The target is DNA phosphorothioation-associated protein 4 from Bacillales, or possibly one domain of it.

Target sequence: MPRRVKRASDTEDIYKQLTEGDYKVFNTMKDVFLLSASIGFKEEKNQSFEKVGGEIPWSVFRGDTDESIINSIAIAETSDMHVLLSDEETIDRKLKICEEYANYGIRVIKQRIIDSPGDPIDNLVSLIMENDTSTGEVKKPSDFLDKLFQ

Starting binder sequence: MERRRLLRRAQDAQYFPPLYTAFERFGIDPDPDDAEEVKEQAREAVREQAEERGDEDDDDIDEALGALEDILGAVEPYLERLAQ

The two are predicted to dock like this:
Amino acid sequence: MPRRVKRASDTEDIYKQLTEGDYKVFNTMKDVFLLSASIGFKEEKNQSFEKVGGEIPWSVFRGDTDESIINSIAIAETSDMHVLLSDEETIDRKLKICEEYANYGIRVIKQRIIDSPGDPIDNLVSLIMENDTSTGEVKKPSDFLDKLFQ
Amino acid sequence: MERRRLLRRAQDAQYFPPLYTAFERFGIDPDPDDAEEVKEQAREAVREQAEERGDEDDDDIDEALGALEDILGAVEPYLERLAQ
Repeated sequence: MPRRVKRASDTEDIYKQLTEGDYKVFNTMKDVFLLSASIGFKEEKNQSFEKVGGEIPWSVFRGDTDESIINSIAIAETSDMHVLLSDEETIDRKLKICEEYANYGIRVIKQRIIDSPGDPIDNLVSLIMENDTSTGEVKKPSDFLDKLFQ
Repeated sequence: MERRRLLRRAQDAQYFPPLYTAFERFGIDPDPDDAEEVKEQAREAVREQAEERGDEDDDDIDEALGALEDILGAVEPYLERLAQ
């Protein structure tokens, strides 16, 4: 069986809220997962989990961009070029890294989007635009994000 | 700008922090004026790591380089915006 992306069972309602109804800011749970993993990686925080809730089929991940996000996190985490290989064990390794980062990041998204007052889309943009105040050279991701929203 | 497009651009840009960490760890200069130089630095970094670890499987090295080039291709439009 192809590997499927696992989500912790106690986060299922959060994923649903972010893809349906009044707090919808994503069309798919795959997009929620990718942002959650990126947030966990950026904050350098992850959470393991044992109880699996829903799983996301690998077929919904786009090979051009979604895979590259996962590979970027994995290579940055491990500094090991072998993590970029496509064998079953390596895919399991890189997805486990992202799953644990996402398990932390999804809870940050809940706090900022669902548990906070204001428009969910404005809150999401603010969450992503949240910046390191260090303003030296223009090679930091925050400077790039500022340029994107001009 | 439409809020849907703004949200998609923000979502797409979120993976750059891992990329910058990877650049630092492999000694890659992310100069957006020369994407081919960045790719060549990445190729050299992967080959150098393989040599240090005694990994001599050329097919694995080629596959890792291909995946790395896919990452760089995915972020290239955003790197070009930084250069302007």

All structures and outcomes here are computed predictions, with no experimental confirmation.

## Mutant 1: positions 64 and 74

Introducing Ala64 to Lys and Ala74 to Gly into the binder leaves its predicted affinity about the same. In the binder's third helix, Ala64 touches only target Leu84, while the longer lysine also reaches Met81 and Leu85. Position 74 only grazes the target either way. Binder Asp55 loses its hydrogen bond to target His82, and the starting design stays.

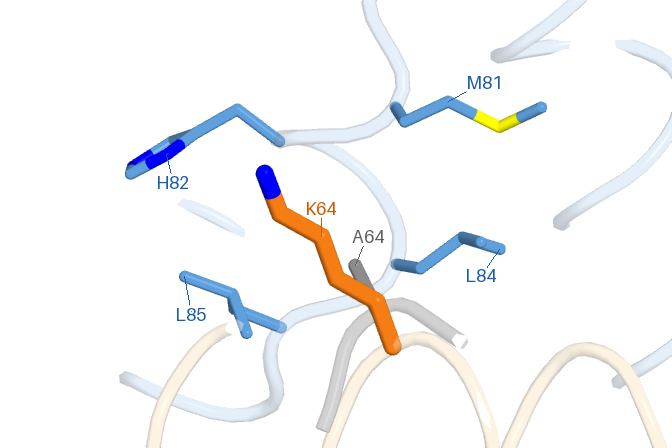
Ala64 to Lys beside target Met81, His82, Leu84 and Leu85, with the old side chain gray, the new one orange and target residues blue. Throughout, dashed lines are the polar contacts of just the one model drawn; the description keeps to bonds found in a majority of the models.

## Mutant 2: positions 9 and 68

Arg9 to Leu with Leu68 to Asn sharply lowers predicted affinity. Arg9, in the first helix, originally lies against target Leu148 and hydrogen-bonds to its backbone, which a leucine side chain cannot do. Leu68, in the third helix, brushes target Leu84. The mutant cannot be placed reliably on the target, so the cause is unclear. Neither substitution is kept.

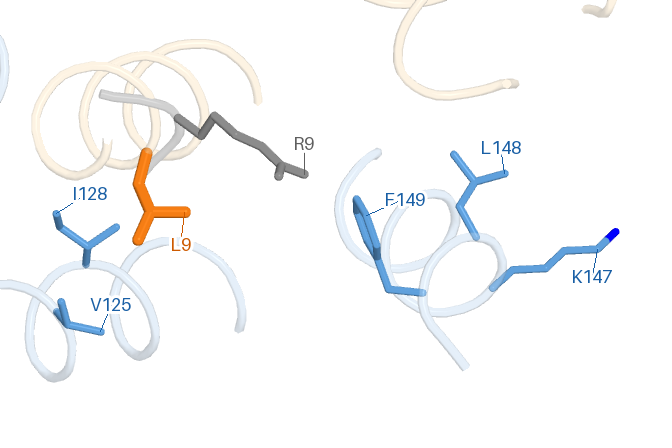
Arg9 to Leu near target Val125, Ile128, Lys147, Leu148 and Phe149.

## Mutant 3: positions 25 and 78

In the prediction, the Arg25 to Lys, Tyr78 to Gln mutant looks neither better nor worse than the starting design. Lysine replaces the first-helix arginine's hydrogen bonds to the backbone of target Ala76 and Glu77 with simple contact against Ala76, suggesting those bonds are dispensable. Position 78 makes no lasting target contact. The pair is not retained.

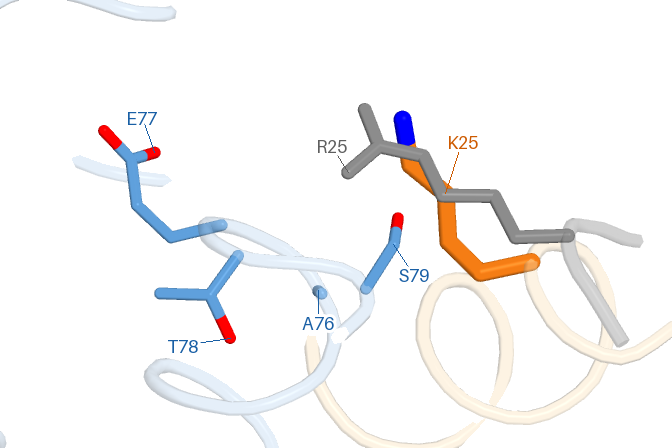
Arg25 to Lys beside target Ala76, Glu77, Thr78 and Ser79.

## Mutant 4: position 11

The binder is changed by Gln11 to Ile, with no net effect on modelled binding. The first-helix glutamine skims target Val25, Phe26 and Ile128, whereas the hydrophobic isoleucine settles against that phenylalanine. The binder's own Phe26 meanwhile leaves target Ser79. Gln11 stays.

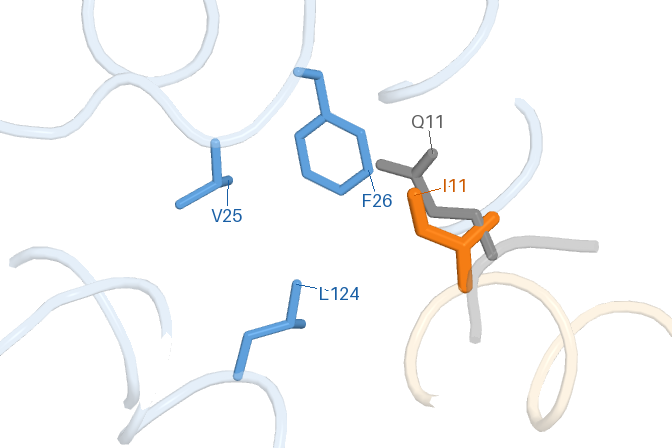
Gln11 to Ile near target Val25, Phe26 and Leu124.

## Mutant 5: position 64

Introducing Ala64 to Gln increases predicted affinity. Glutamine extends alanine's contact with target Leu84 to Met81, His82 and Leu85. Binder Ala22, Phe26 and Arg53 also gain contacts, although Asp55 loses its bond to target His82. Lysine had similar reach without a benefit, so this largely hydrophobic patch may prefer an uncharged side chain, though Gly74 clouds that comparison. This becomes the best design so far.

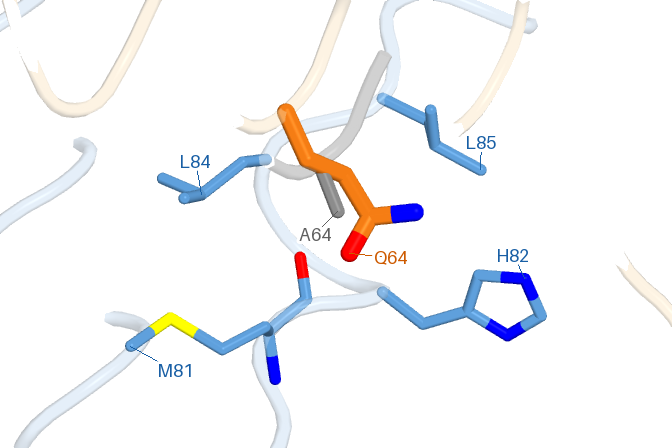
Ala64 to Gln beside target Met81, His82, Leu84 and Leu85.

## Mutant 6: positions 25, 45 and 53

Combining Arg25 to Met, Ala45 to Ser and Arg53 to Lys greatly lowers predicted affinity. Met25 touches target Ser79 in place of arginine's backbone hydrogen bonds. In the second helix, Ser45 gives up a faint contact with target Met81, and Lys53 keeps the salt bridge to Asp80 but loses the hydrogen bond to His82. Binder Tyr15 and Ala22 also lose contacts. No single substitution can be blamed, and all are dropped.

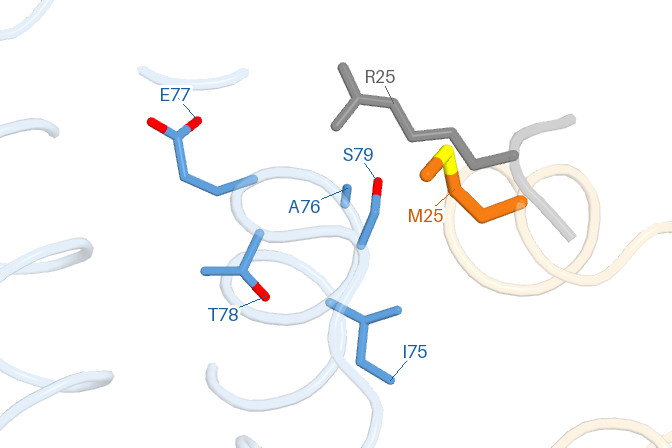
Arg25 to Met near target Ile75, Ala76, Glu77, Thr78 and Ser79.

## Mutant 7: positions 15 and 22

The Tyr15 to Phe, Ala22 to Phe mutant is predicted to bind less well than the best design so far. Both sites are in the first helix. Phe15 still meets target Ser68 and Ile69 but, lacking a hydroxyl, loses the hydrogen bond to the Thr65 backbone. Bulky Phe22 keeps target Ile75 and trades Ala76 for Met81. Either could be responsible, and neither is kept.

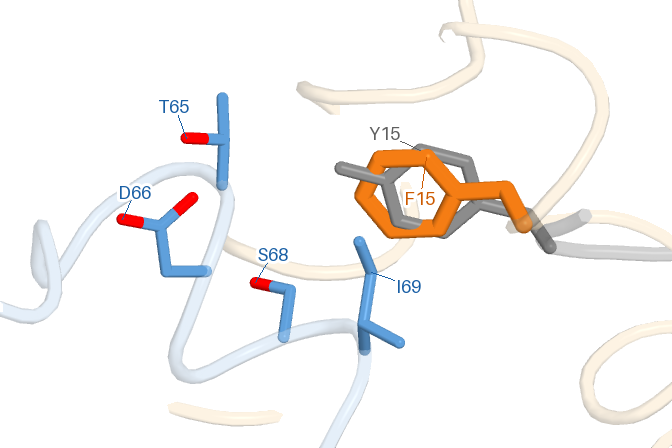
Tyr15 to Phe near target Thr65, Asp66, Ser68 and Ile69.

## Mutant 8: positions 22 and 82

The binder receives Ala22 to Glu and Leu82 to Ala, and modelled binding is impaired. Glu22 puts a charge beside nonpolar target Ala76 and loses Ile75. Shortening Leu82, at the end of the third helix, removes its contacts with target Phe144 and Lys147. Binder Tyr15 and Thr21 lose contacts too, and the pair is discarded.

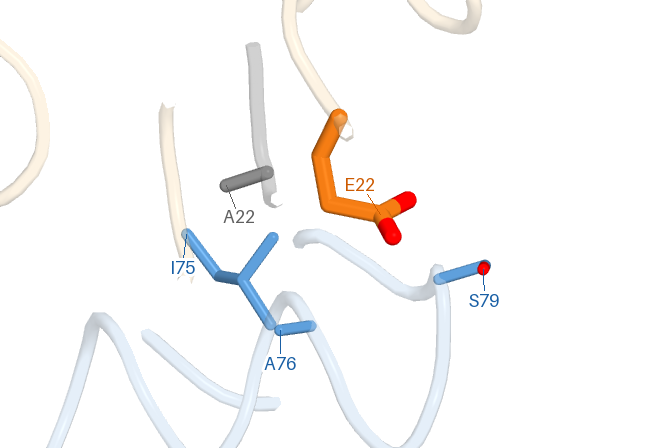
Ala22 to Glu beside target Ile75, Ala76 and Ser79.

## Mutant 9: position 80

Introducing Glu80 to Ala decreases predicted affinity. Neither side chain at this third-helix position holds a target contact. Binder Arg3, Tyr15 and Ala22 each lose a contact while Leu7 gains one, but the contacts offer no direct explanation. Glu80 stays.

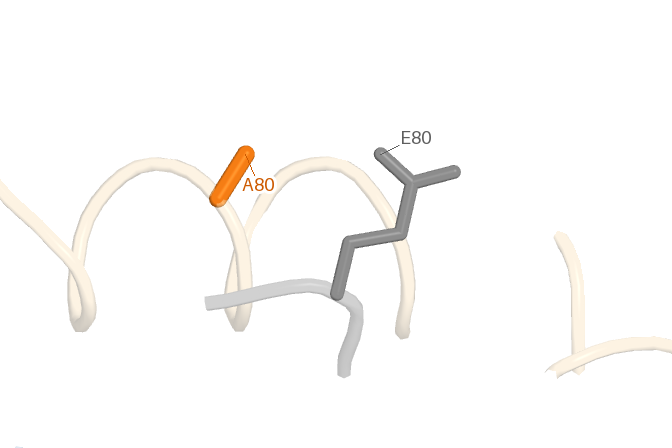
Glu80 to Ala, with the old binder laid onto the new pose and no target residue close enough to draw.

## Mutant 10: position 53

Arg53 to Gln lowers the binder's expected affinity. Neutral glutamine still hydrogen-bonds to target His82 but no longer lies against it, and cannot form the salt bridge to Asp80. The lost charge pair is a plausible cause, and new hydrogen bonds from binder Asp55 and Gln64 apparently do not compensate. Arg53 stays.

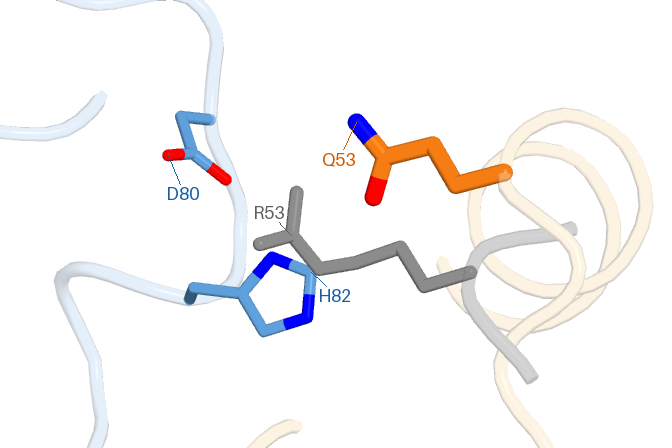
Arg53 to Gln beside target Asp80 and His82.

## Mutant 11: position 22

The Ala22 to Gly mutant looks like a weaker binder in the prediction than the best design so far. Alanine's methyl group rests on target Ile75 and Ala76, which glycine hardly reaches, and glycine also tends to destabilize helices. Together with the Phe and Glu mutants, this suggests a site suited to a small nonpolar side chain. Ala22 stays.

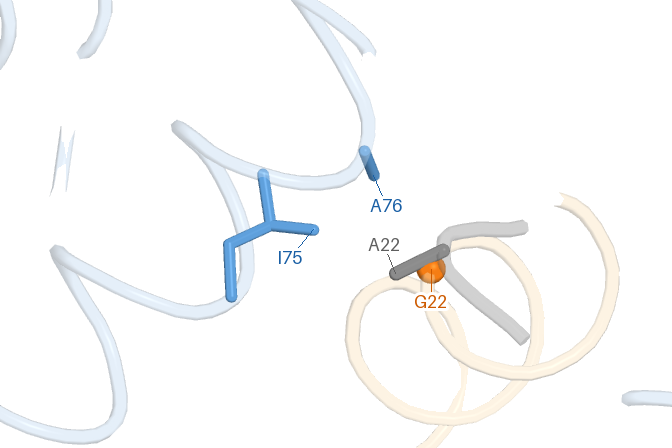
Ala22 to Gly beside target Ile75 and Ala76.

## Mutant 12: positions 18, 49 and 63

The binder is changed by Pro18 to Ile, Gln49 to Tyr and Glu63 to Gln, and modelled binding is enhanced. In the first helix, Ile18 keeps proline's contacts with target Phe41 and Ser72, adds Ser38 and Lys42, and leaves Ile73. Nearby, binder Gln14 gains a hydrogen bond to target Lys42.

In the second helix, Tyr49 still lies against target Asp80 and Met81, hydrogen-bonding to Asp80 instead of the Ser79 and Met81 backbone. Gln63, in the third helix, preserves glutamate's contact with target Leu85 and hydrogen bonds to Ser86. The larger side chains may fill the interface better, but credit cannot be divided. All three enter the best design so far.

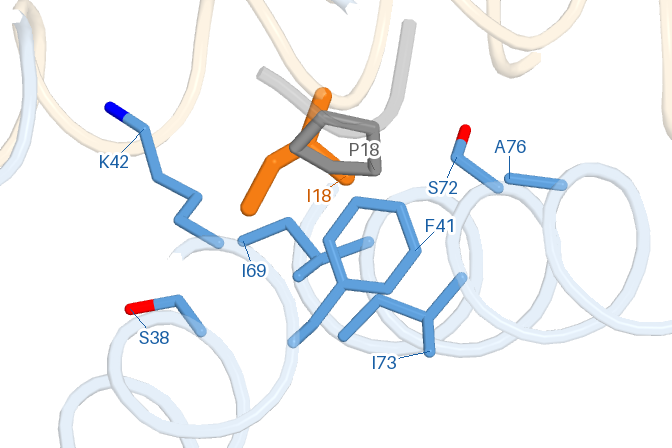
Pro18 to Ile among target Ser38, Phe41, Lys42, Ile69, Ser72, Ile73 and Ala76.

## Mutant 13: position 82

Introducing Leu82 to Ala leaves predicted affinity essentially unchanged. Alanine no longer rests against target Lys147, but retains a backbone hydrogen bond to it and still touches Phe144. This tolerance points toward Glu22 as the problem in mutant 8, although the surrounding design has since changed. Leu82 stays.

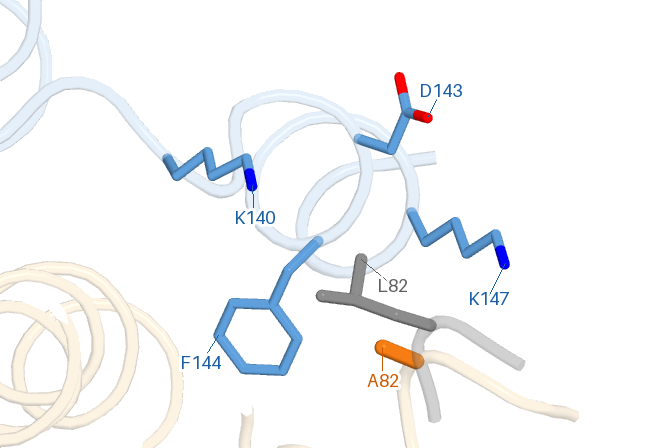
Leu82 to Ala near target Lys140, Asp143, Phe144 and Lys147.

## Mutant 14: positions 3 and 60

Arg3 to Lys with Asp60 to His raises predicted affinity. At the start of the first helix, lysine preserves the salt bridges to target Asp119 and Asp122 and adds close contact with Ile121 and Asp122. In the third helix, His60 meets target Leu85 as aspartate did, but without a negative charge beside that hydrophobic residue. Binder Arg4, Leu7 and Tyr49 also gain contacts. Either substitution may help, and both join the best design so far.

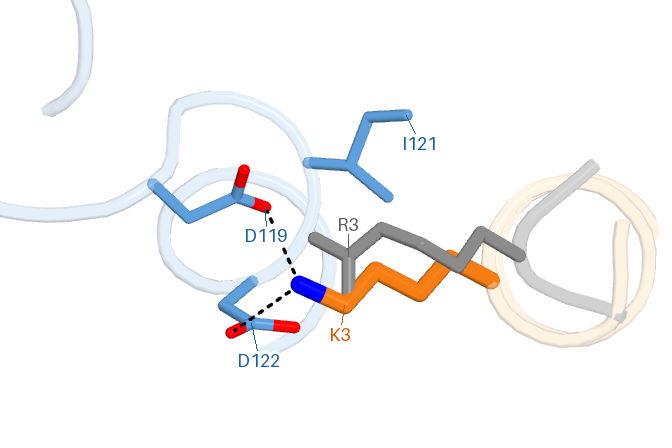
Arg3 to Lys beside target Asp119, Ile121 and Asp122.

## Mutant 15: positions 19, 68 and 81

The Leu19 to Met, Leu68 to Thr, Arg81 to Asp mutant is predicted to bind more weakly than the best design so far. Met19, in the first helix, keeps leucine's contacts with target Ser68 and Ile69. The smaller Thr68 draws back from target Leu84, and Asp81 loses arginine's light touch on Lys147 and Leu148. Reduced hydrophobic contact at binder position 68 would also fit mutant 2, but neither mutant isolates it. None is kept.

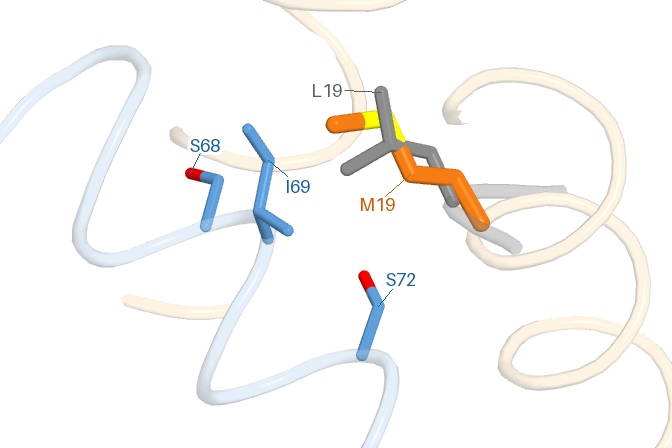
Leu19 to Met beside target Ser68, Ile69 and Ser72.

## Mutant 16: positions 45 and 53

The binder takes Ala45 to Pro and Arg53 to Met, and computed binding suffers. Methionine touches target His82 but gives up the Asp80 salt bridge, as glutamine did. Pro45 only grazes target Met81, like alanine, and may distort the binder's second helix. Both could contribute, and both are dropped.

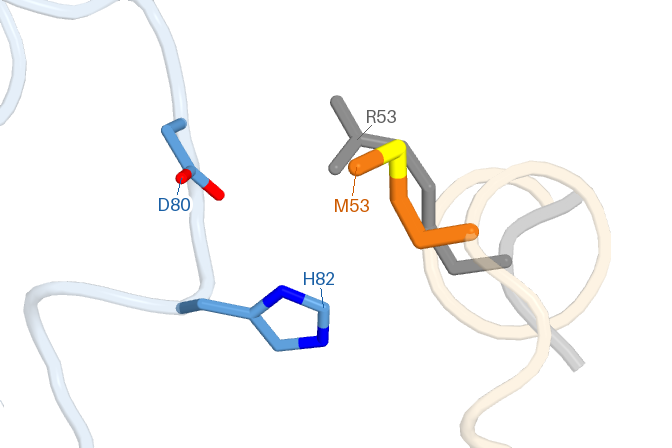
Arg53 to Met beside target Asp80 and His82.

## Mutant 17: positions 33 and 70

Introducing Asp33 to Glu and Asp70 to Ala leaves expected affinity about level. Position 33 lies in a binder loop with no lasting target contact. In the third helix, Ala70 exchanges aspartate's contact with target Asp64 for a backbone hydrogen bond to Ser68. Removing this pairing of like charges brings no evident benefit, and the substitutions are not carried forward.

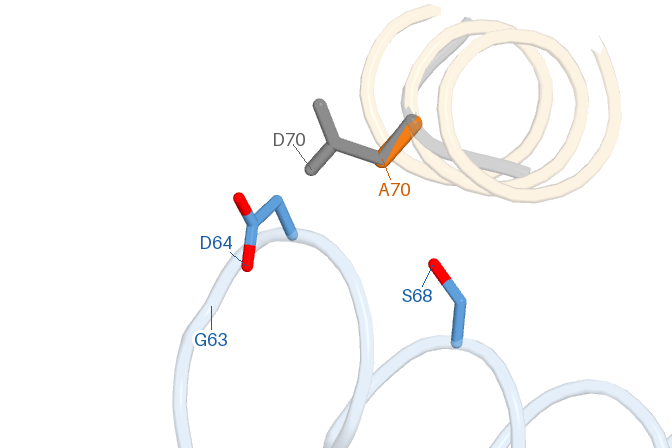
Asp70 to Ala near target Gly63, Asp64 and Ser68.

## The final design

The overall best is mutant 14, which is predicted to bind far better than the starting design, with a confidently modelled interface. It carries Arg3 to Lys, Pro18 to Ile, Gln49 to Tyr, Asp60 to His, Glu63 to Gln and Ala64 to Gln.

Final binder sequence: MEKRRLLRRAQDAQYFPILYTAFERFGIDPDPDDAEEVKEQAREAVREYAEERGDEDDDHIDQQLGALEDILGAVEPYLERLAQ

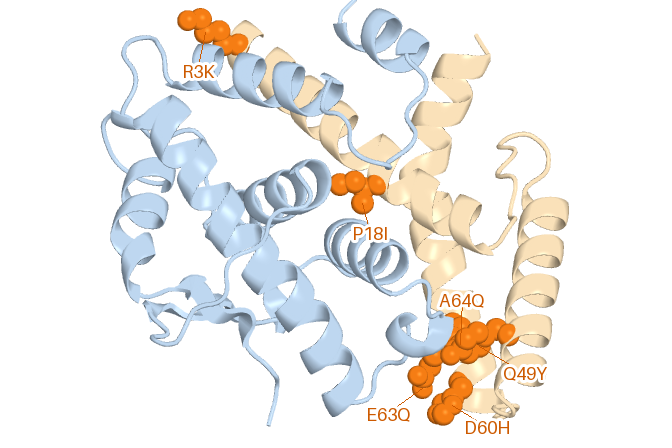
The final complex, with the target pale blue, the binder pale orange and side chains that differ from the start as orange spheres.

## What this target wants

Along the binder's first helix, the predictions favor a positive residue at 3 facing target Asp119 and Asp122, and nonpolar residues at 7 and 10 against Leu124, Val125 and Ile128. Binder Tyr15, Ile18 and Leu19 cover the target surface around Ser38, Phe41 and Ile69. Position 22 does best with alanine beside target Ile75.

The other helices grip the target from Asp80 to Ser86. Here the predictions favor arginine at binder position 53 opposite Asp80, and glutamine at 64 across Met81 and Leu85, the only gain from a lone substitution. Binder Tyr49, His60 and Gln63 suit this stretch too, though each arrived with other substitutions.

The predictions disfavor glycine at binder position 22, a neutral residue at 53 and, for unclear reasons, alanine at 80. Combined mutants also suggest avoiding bulk or charge at 22, proline at 45, smaller or polar residues at 68, and the loss of Arg9 or Tyr15. Added contacts alone, as at position 11, do not ensure better predicted binding.